Mutating a nanobody against a four helix bundle protein

The target is a four helix bundle protein from Cyclobacteriaceae.

Target sequence: MHNFKELKVWQKAVDLAVKIYTVTKSFPVKEKFGLFSQMRRAGVSISSNIAEGCAKTSSKSFVNSLKVSLDESFEFETQLIISERVGILDPEIGKEMETDLSEIQRMIMGLKTSLEAKS

Starting nanobody, numbered sequentially along the chain: EVQLQASGGGLVQAGGSLRLSCAASRSENLLVRMGWYRQAPGKQRELVASITVLRRTNYPDSVKGRFAISRDNAENTVYLQMNSLKPEDTAVYYCNTRDNFRREFWGQGTQVTVSS

The predicted pose of the binder on its target:
Amino acid sequence: MHNFKELKVWQKAVDLAVKIYTVTKSFPVKEKFGLFSQMRRAGVSISSNIAEGCAKTSSKSFVNSLKVSLDESFEFETQLIISERVGILDPEIGKEMETDLSEIQRMIMGLKTSLEAKS
Amino acid sequence: EVQLQASGGGLVQAGGSLRLSCAASRSENLLVRMGWYRQAPGKQRELVASITVLRRTNYPDSVKGRFAISRDNAENTVYLQMNSLKPEDTAVYYCNTRDNFRREFWGQGTQVTVSS
């Protein structure tokens, strides 16, 4: 039984999700069903899939949940880049979020590799 | 138009501490970065500390370890805790902010005087 709240990567992914909500508050109203909602969904999914993986009974199943979390992180990263290029995300804020996201991605990959060595 | 109201300046002895605060008026736009600059007589205005809405901080070496910046995003208020003050910290301190459209706004300044 894993206590997912003690995982550093989960803690950082939750912090990132909160930052996504802070940043997307300033998005234009017309993006309500576009990048606004998509980025929030993808961001929350990163931490949610880490936590879901902790409930799995095997390392293989845990690894699969981490793969989904990583996939969500690439989706969010793409949305981050698009929002910068279309001019709705401040580039300084985008760089900060990219830095945080890159750290989270490396931690997910490290955890996944560790679990794969055990299976 | 964002208006900035600074407070907390004054006279303090060397080695002492002061806490500055600066409240921004309501804005529909995100205040991406808030910060403090200072200007001593005959010198150029220089950055003292900045903090983004995501709470990333930046300090020049002259104040690093002695000054701490923080912000309250709900109140659009930025704070500067200044410790171990030296006479060379004597200056007019200005708060500023930049919104998500790259517009900058400045406060009127508050005097900080550090006596030896």

All structures and outcomes here are computed predictions, and no binding was measured.

What happens when the starting nanobody takes Asn58 to Glu, Asn100 to Thr and Phe101 to Leu?

Result: The modelled interaction stays about the same, so the starting sequence remains the working design. Asn100 only grazes target Ser26, and none of these positions makes a lasting contact before or after, which probably explains the tolerance.

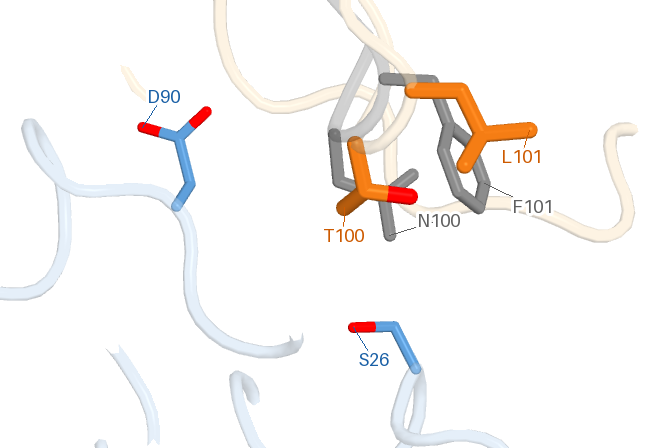
Asn100 to Thr and Phe101 to Leu with target Ser26 and Asp90, showing old side chains in gray, new ones in orange and target residues in blue. The close-ups each come from a single predicted structure, whose polar contacts are dashed; the text goes by what most predictions agree on, which may be fewer bonds.

How does the binder respond to Leu30 to Arg, Arg33 to Tyr and Thr52 to Asp?

Result: The modelled interaction gets much weaker, and the variant cannot be placed reliably on the target. In the working design, Leu30 rests against target Ser26, Arg33 forms a salt bridge with target Glu92, and Thr52 hydrogen bonds to target Glu96. Removing a positive charge and adding a negative one beside these glutamates is plausibly costly.

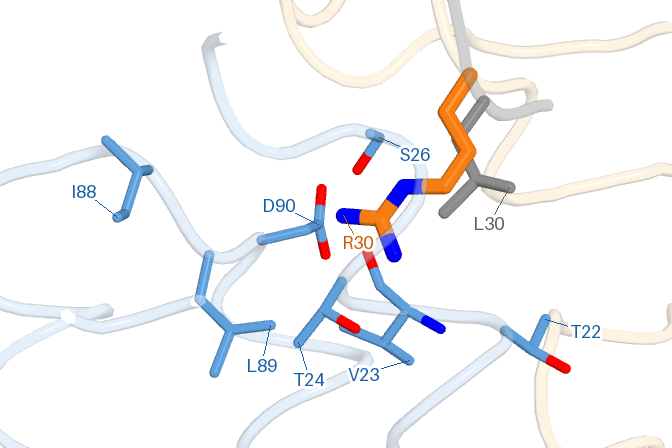
Leu30 to Arg, overlaid on the earlier pose, with target Thr22, Val23 and Ser26.

What follows from Leu30 to Asp and Arg98 to His in the binder?

Result: A large weakening is predicted, with no dependable pose. Arg98 pairs with both Asp90 and Glu92 of the target, which a shorter, mostly neutral histidine is unlikely to manage. Losing the leucine against target Ser26 may also matter.

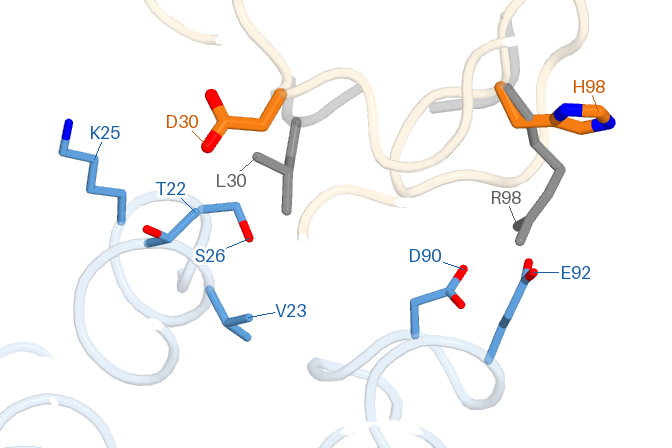
Leu30 to Asp and Arg98 to His, overlaid on the earlier pose, with target Ser26, Asp90 and Glu92.

How does a variant with Thr52 to Lys, Asn100 to Thr and Arg102 to Ile compare?

Result: Its modelled interaction is far weaker, and its placement is uncertain. Binder Asn100 and Arg102 only brush the target, and Thr100 was tolerated earlier, so suspicion falls on position 52. Despite its complementary charge, a long lysine may not fit where threonine hydrogen bonds to target Glu96.

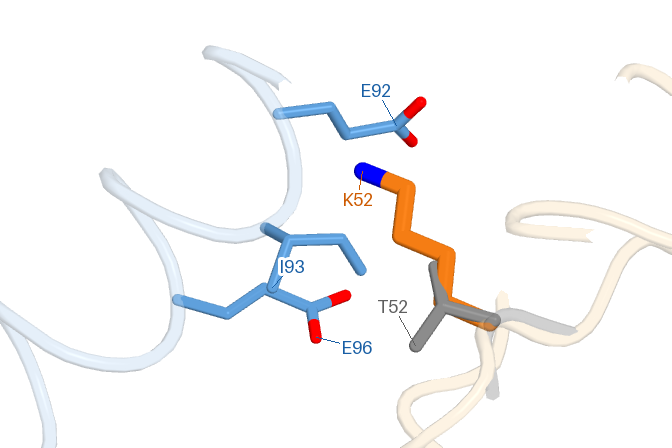
Thr52 to Lys, overlaid on the earlier pose, with target Glu92, Ile93 and Glu96.

What do the binder mutations Arg33 to Lys, Val53 to Ile and Arg56 to Thr do?

Result: They leave the modelled interaction essentially unchanged and are not kept. Lys33 preserves the salt bridge to target Glu92, Ile53 reaches target Thr22, and binder Thr52 now meets target Ile93. Thr56 trades a salt bridge with target Asp100 for a hydrogen bond to Glu96, while binder Leu54 loses target Glu96 and Met97. The gains and losses appear to cancel.

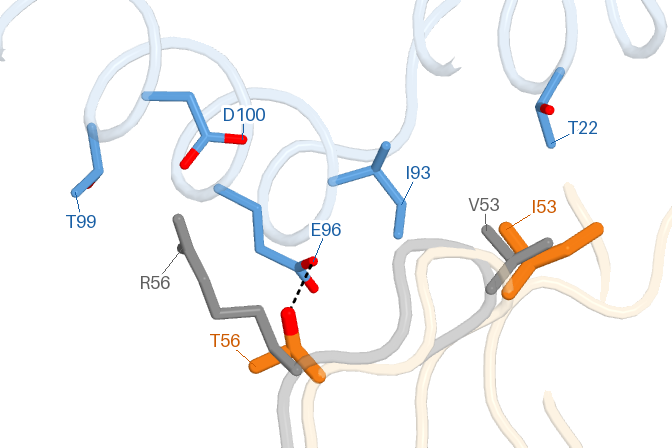
Arg56 to Thr and Val53 to Ile with target Thr22, Ile93, Glu96 and Asp100.

What if the binder carries Leu54 to His, Arg56 to Asn and Asp99 to Ile?

Result: The modelled interaction weakens sharply, leaving no trustworthy pose. Leu54, in the CDR2 loop, sits among target Lys19, Val23, Ile93, Glu96 and Met97. A polar ring may suit this partly hydrophobic patch poorly, although the other mutations could share the blame.

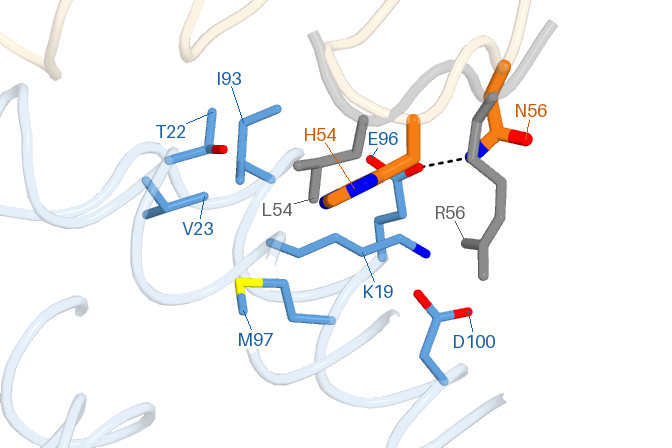
Leu54 to His and Arg56 to Asn with target Lys19, Val23, Ile93, Glu96 and Asp100.

Where do Leu54 to Asp, Arg56 to Pro and Asn100 to Glu leave the binder?

Result: Predicted strength is about level, and the working design stands. Asp54 forms a salt bridge with target Lys19 but lies near the like charges of target Glu96 and Asp100. Pro56 makes no lasting contact, and Glu100 hydrogen bonds to target Ser26 as binder Leu30 leaves it. The new polar contacts may offset the lost packing.

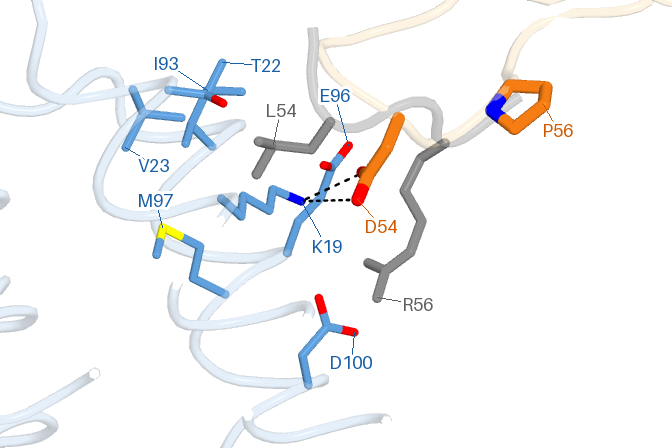
Leu54 to Asp and Arg56 to Pro with target Lys19, Glu96 and Asp100.

What is the effect of Leu30 to Asn and Arg56 to Tyr in the binder?

Result: The modelled interaction gets weaker, and no clear pose emerges. Asparagine offers less nonpolar surface than leucine for target Ser26, and tyrosine puts a bulky ring where arginine paired with target Asp100. Either could be responsible.

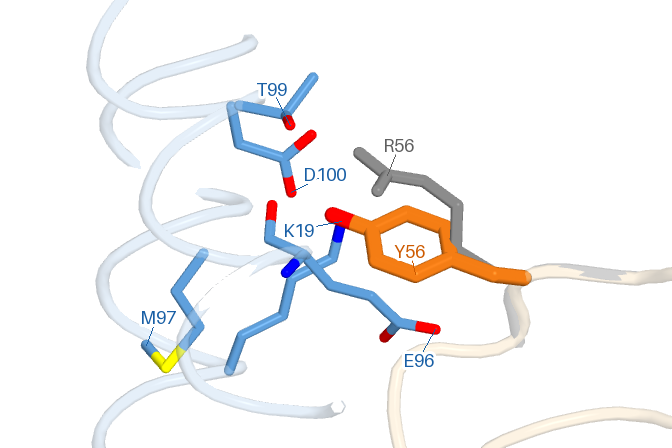
Arg56 to Tyr, overlaid on the earlier pose, with target Lys19, Glu96 and Asp100.

How does the binder fare with Arg33 to Lys and Arg56 to His?

Result: The modelled interaction gets stronger, and this variant becomes the working design. Lys33 keeps the salt bridge to target Glu92 and also packs against it. His56 lies against target Glu96 without bridging to Asp100, and binder Leu54 loses target Glu96 and Met97. The contacts alone do not explain the gain.

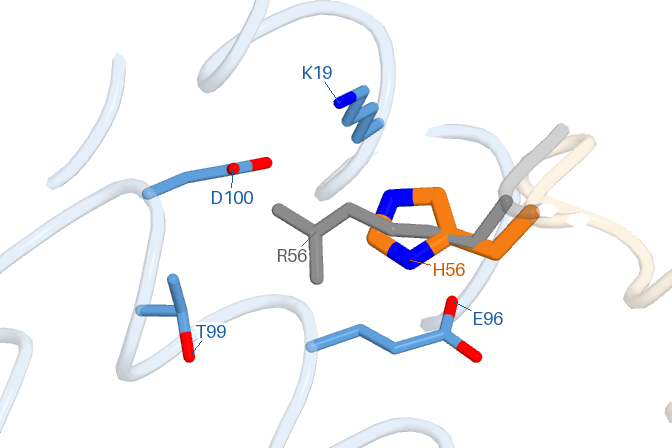
Arg56 to His with target Lys19, Glu96, Thr99 and Asp100.

What happens when this working design takes Leu30 to Val, Leu54 to His and Asp99 to Tyr?

Result: A much weaker interaction is predicted, without a reliable pose. Histidine again replaces the leucine that contacts target Lys19, Val23 and Ile93. That adds to the suspicion of a poor fit, though neither variant tests it alone.

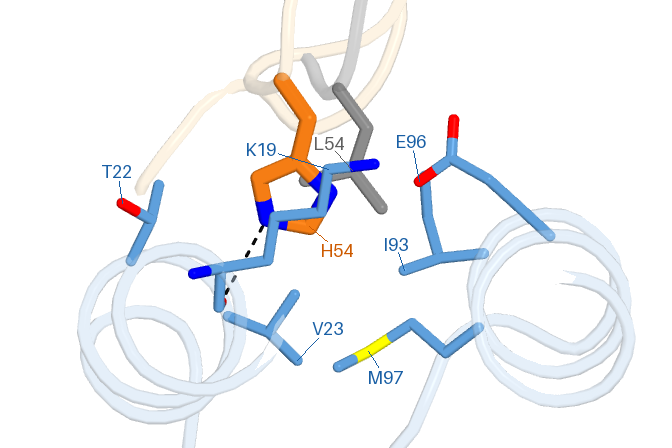
Leu54 to His with target Lys19, Val23 and Ile93.

What comes of Asn29 to Glu, Leu30 to Phe and Arg55 to Met in the binder?

Result: The modelled interaction holds roughly steady, so the variant is set aside. The larger Phe30 reaches target Thr22 as well as Ser26, with no evident net benefit in this combination. Binder positions 29 and 55 have no stable contact before or after.

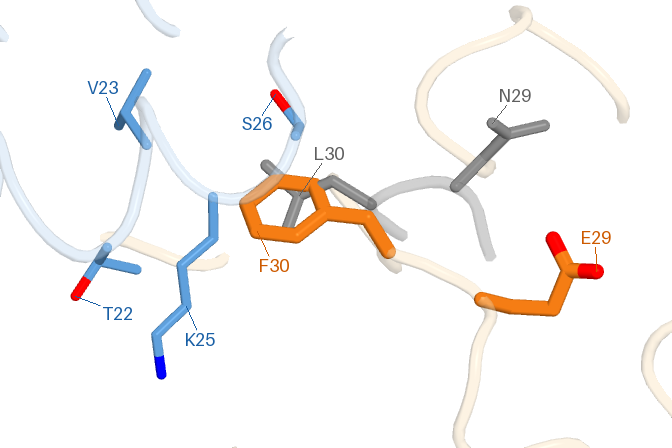
Leu30 to Phe and Asn29 to Glu with target Thr22 and Ser26.

How do Leu54 to Ile, Arg55 to Met and Asn100 to Gln affect the binder?

Result: They strengthen the modelled interaction, and all three enter the working design. Ile54 keeps target Lys19 and Ile93, gives up Val23 and gains Glu96 and Met97. Gln100, one carbon longer than asparagine, hydrogen bonds to target Ser26. Met55 has no steady partner, but neighboring His56 now packs against target Thr99 and Asp100 and hydrogen bonds to the latter. CDR2 seems to sit more snugly, though no single mutation can be credited.

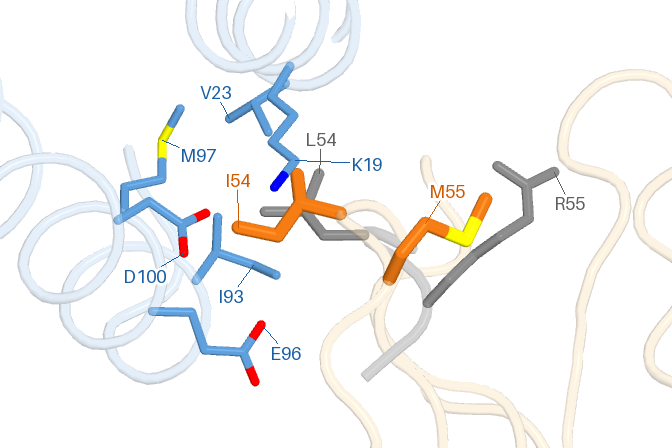
Leu54 to Ile and Arg55 to Met with target Lys19, Ile93, Glu96 and Met97.

What if the binder now takes Leu30 to Phe, Asp99 to Leu and Phe101 to Gly?

Result: The modelled interaction grows stronger, and these mutations are carried forward. Phe30 covers target Thr22, Val23 and Ser26, where leucine met only Ser26. Binder Gln100 shifts its hydrogen bond from target Ser26 to the backbone of target Ile88, while binder His56 loses its packing against target Thr99 and Asp100. Leu99 and Gly101 make no lasting contacts. Since an earlier Phe30 variant was neutral, the gain may depend on its surroundings, perhaps including a rearranged CDR3 loop.

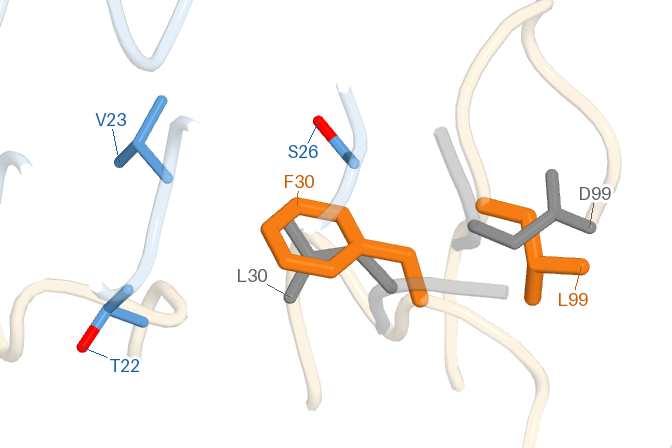
Leu30 to Phe and Asp99 to Leu with target Thr22, Val23 and Ser26.

How does a variant with Phe30 to Leu, Val32 to Ile and Ile54 to Leu compare?

Result: Its modelled interaction is weaker, and it is not adopted. Leu30 loses target Thr22 and Val23, while Ile32 meets target Asp90 and Ile93 just as valine does. Leu54 exchanges target Glu96 for Val23, binder Thr52 loses target Ile93, and binder His56 loses its hydrogen bond to target Asp100. All three swaps stay hydrophobic, suggesting that shape matters too.

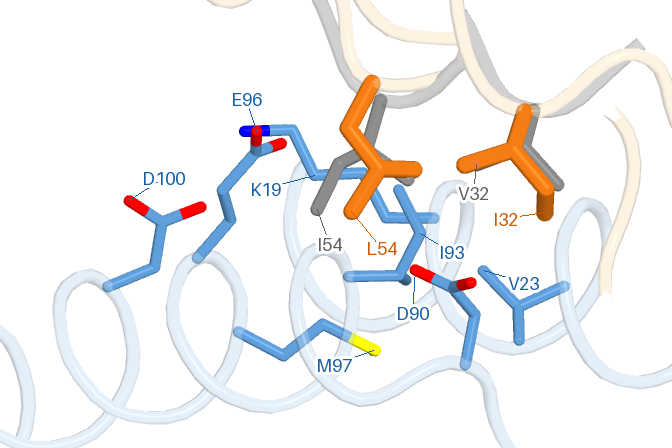
Ile54 to Leu and Val32 to Ile with target Val23, Asp90, Ile93 and Glu96.

What follows from Val32 to Ser, Lys33 to Leu and Gln100 to Leu in the binder?

Result: Predicted strength falls steeply, and the pose is unresolved. Serine offers less nonpolar surface than valine for target Ile93. The leucine side chains can supply neither the salt bridge to target Glu92 nor the hydrogen bond to target Ile88, so several losses probably combine.

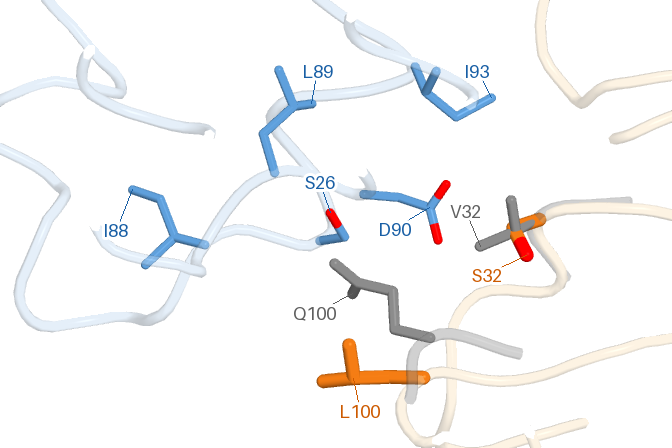
Gln100 to Leu and Val32 to Ser, overlaid on the earlier pose, with target Ile88, Asp90 and Ile93.

What do Lys33 to Arg, His56 to Arg and Gln100 to Val do to the binder?

Result: The modelled interaction becomes much weaker. Arg33 still pairs with target Glu92, and Arg56 bridges to target Asp100 but approaches the positive charge of target Lys19. Val100 loses the hydrogen bond to target Ile88 and only skims Asp90, while binder Ile54 loses target Met97. Repulsion and lost contacts may outweigh the added salt bridge.

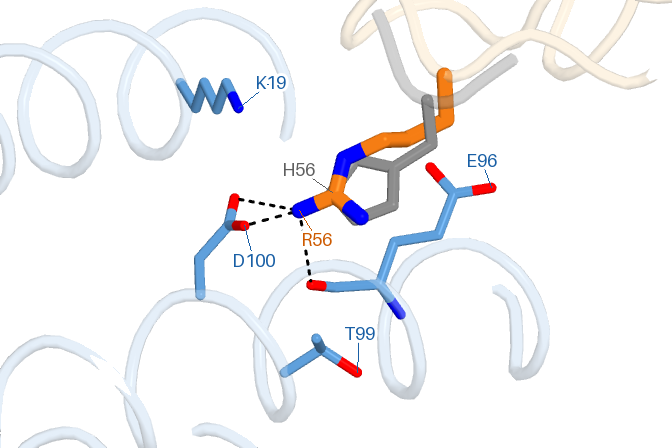
His56 to Arg with target Lys19, Glu96 and Asp100.

How does the binder respond to Val32 to Tyr, Lys33 to Arg and His56 to Met?

Result: Here the modelled interaction is far weaker, with no convincing placement. Tyrosine may be too large for valine's spot against target Asp90 and Ile93, and methionine cannot reproduce histidine's hydrogen bond to target Asp100.

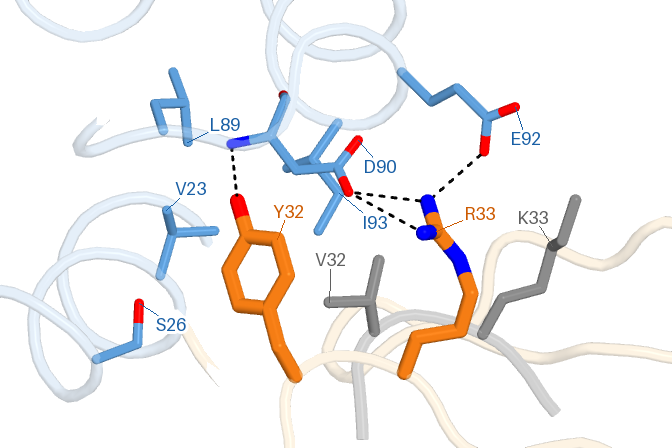
Val32 to Tyr and Lys33 to Arg with target Asp90, Glu92 and Ile93.

The best design overall carries Leu30 to Phe, Arg33 to Lys, Leu54 to Ile, Arg55 to Met, Arg56 to His, Asp99 to Leu, Asn100 to Gln and Phe101 to Gly. Its modelled interaction is much stronger than that of the starting nanobody, and its interface is predicted with moderate confidence.

Final sequence: EVQLQASGGGLVQAGGSLRLSCAASRSENFLVKMGWYRQAPGKQRELVASITVIMHTNYPDSVKGRFAISRDNAENTVYLQMNSLKPEDTAVYYCNTRLQGRREFWGQGTQVTVSS

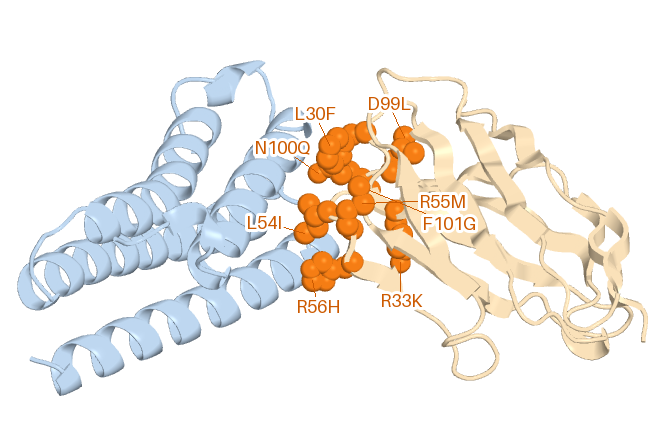
The whole final complex, with the target in pale blue, the binder in pale orange and side chains that differ from the start as orange spheres.

Against this target, the predictions favor nonpolar side chains of the appropriate shape on the helices: phenylalanine at binder position 30 over target Thr22, Val23 and Ser26, a compact valine at 32 against target Ile93, and isoleucine at 54 among target Lys19, Ile93 and Met97. They favor positive charges, binder Lys33 and Arg98, facing the acidic patch of target Asp90 and Glu92. Elsewhere they prefer neutral hydrogen bonding groups, with binder Thr52 at target Glu96, binder His56 at target Asp100, and binder Gln100 at the backbone of target Ile88.

Because the mutations came in groups, what to avoid is inferred. The predictions disfavor binders with a polar or charged residue at 30, serine or tyrosine at 32, no positive charge at 33 or 98, a charge at 52, histidine at 54, or a hydrophobic replacement for Gln100.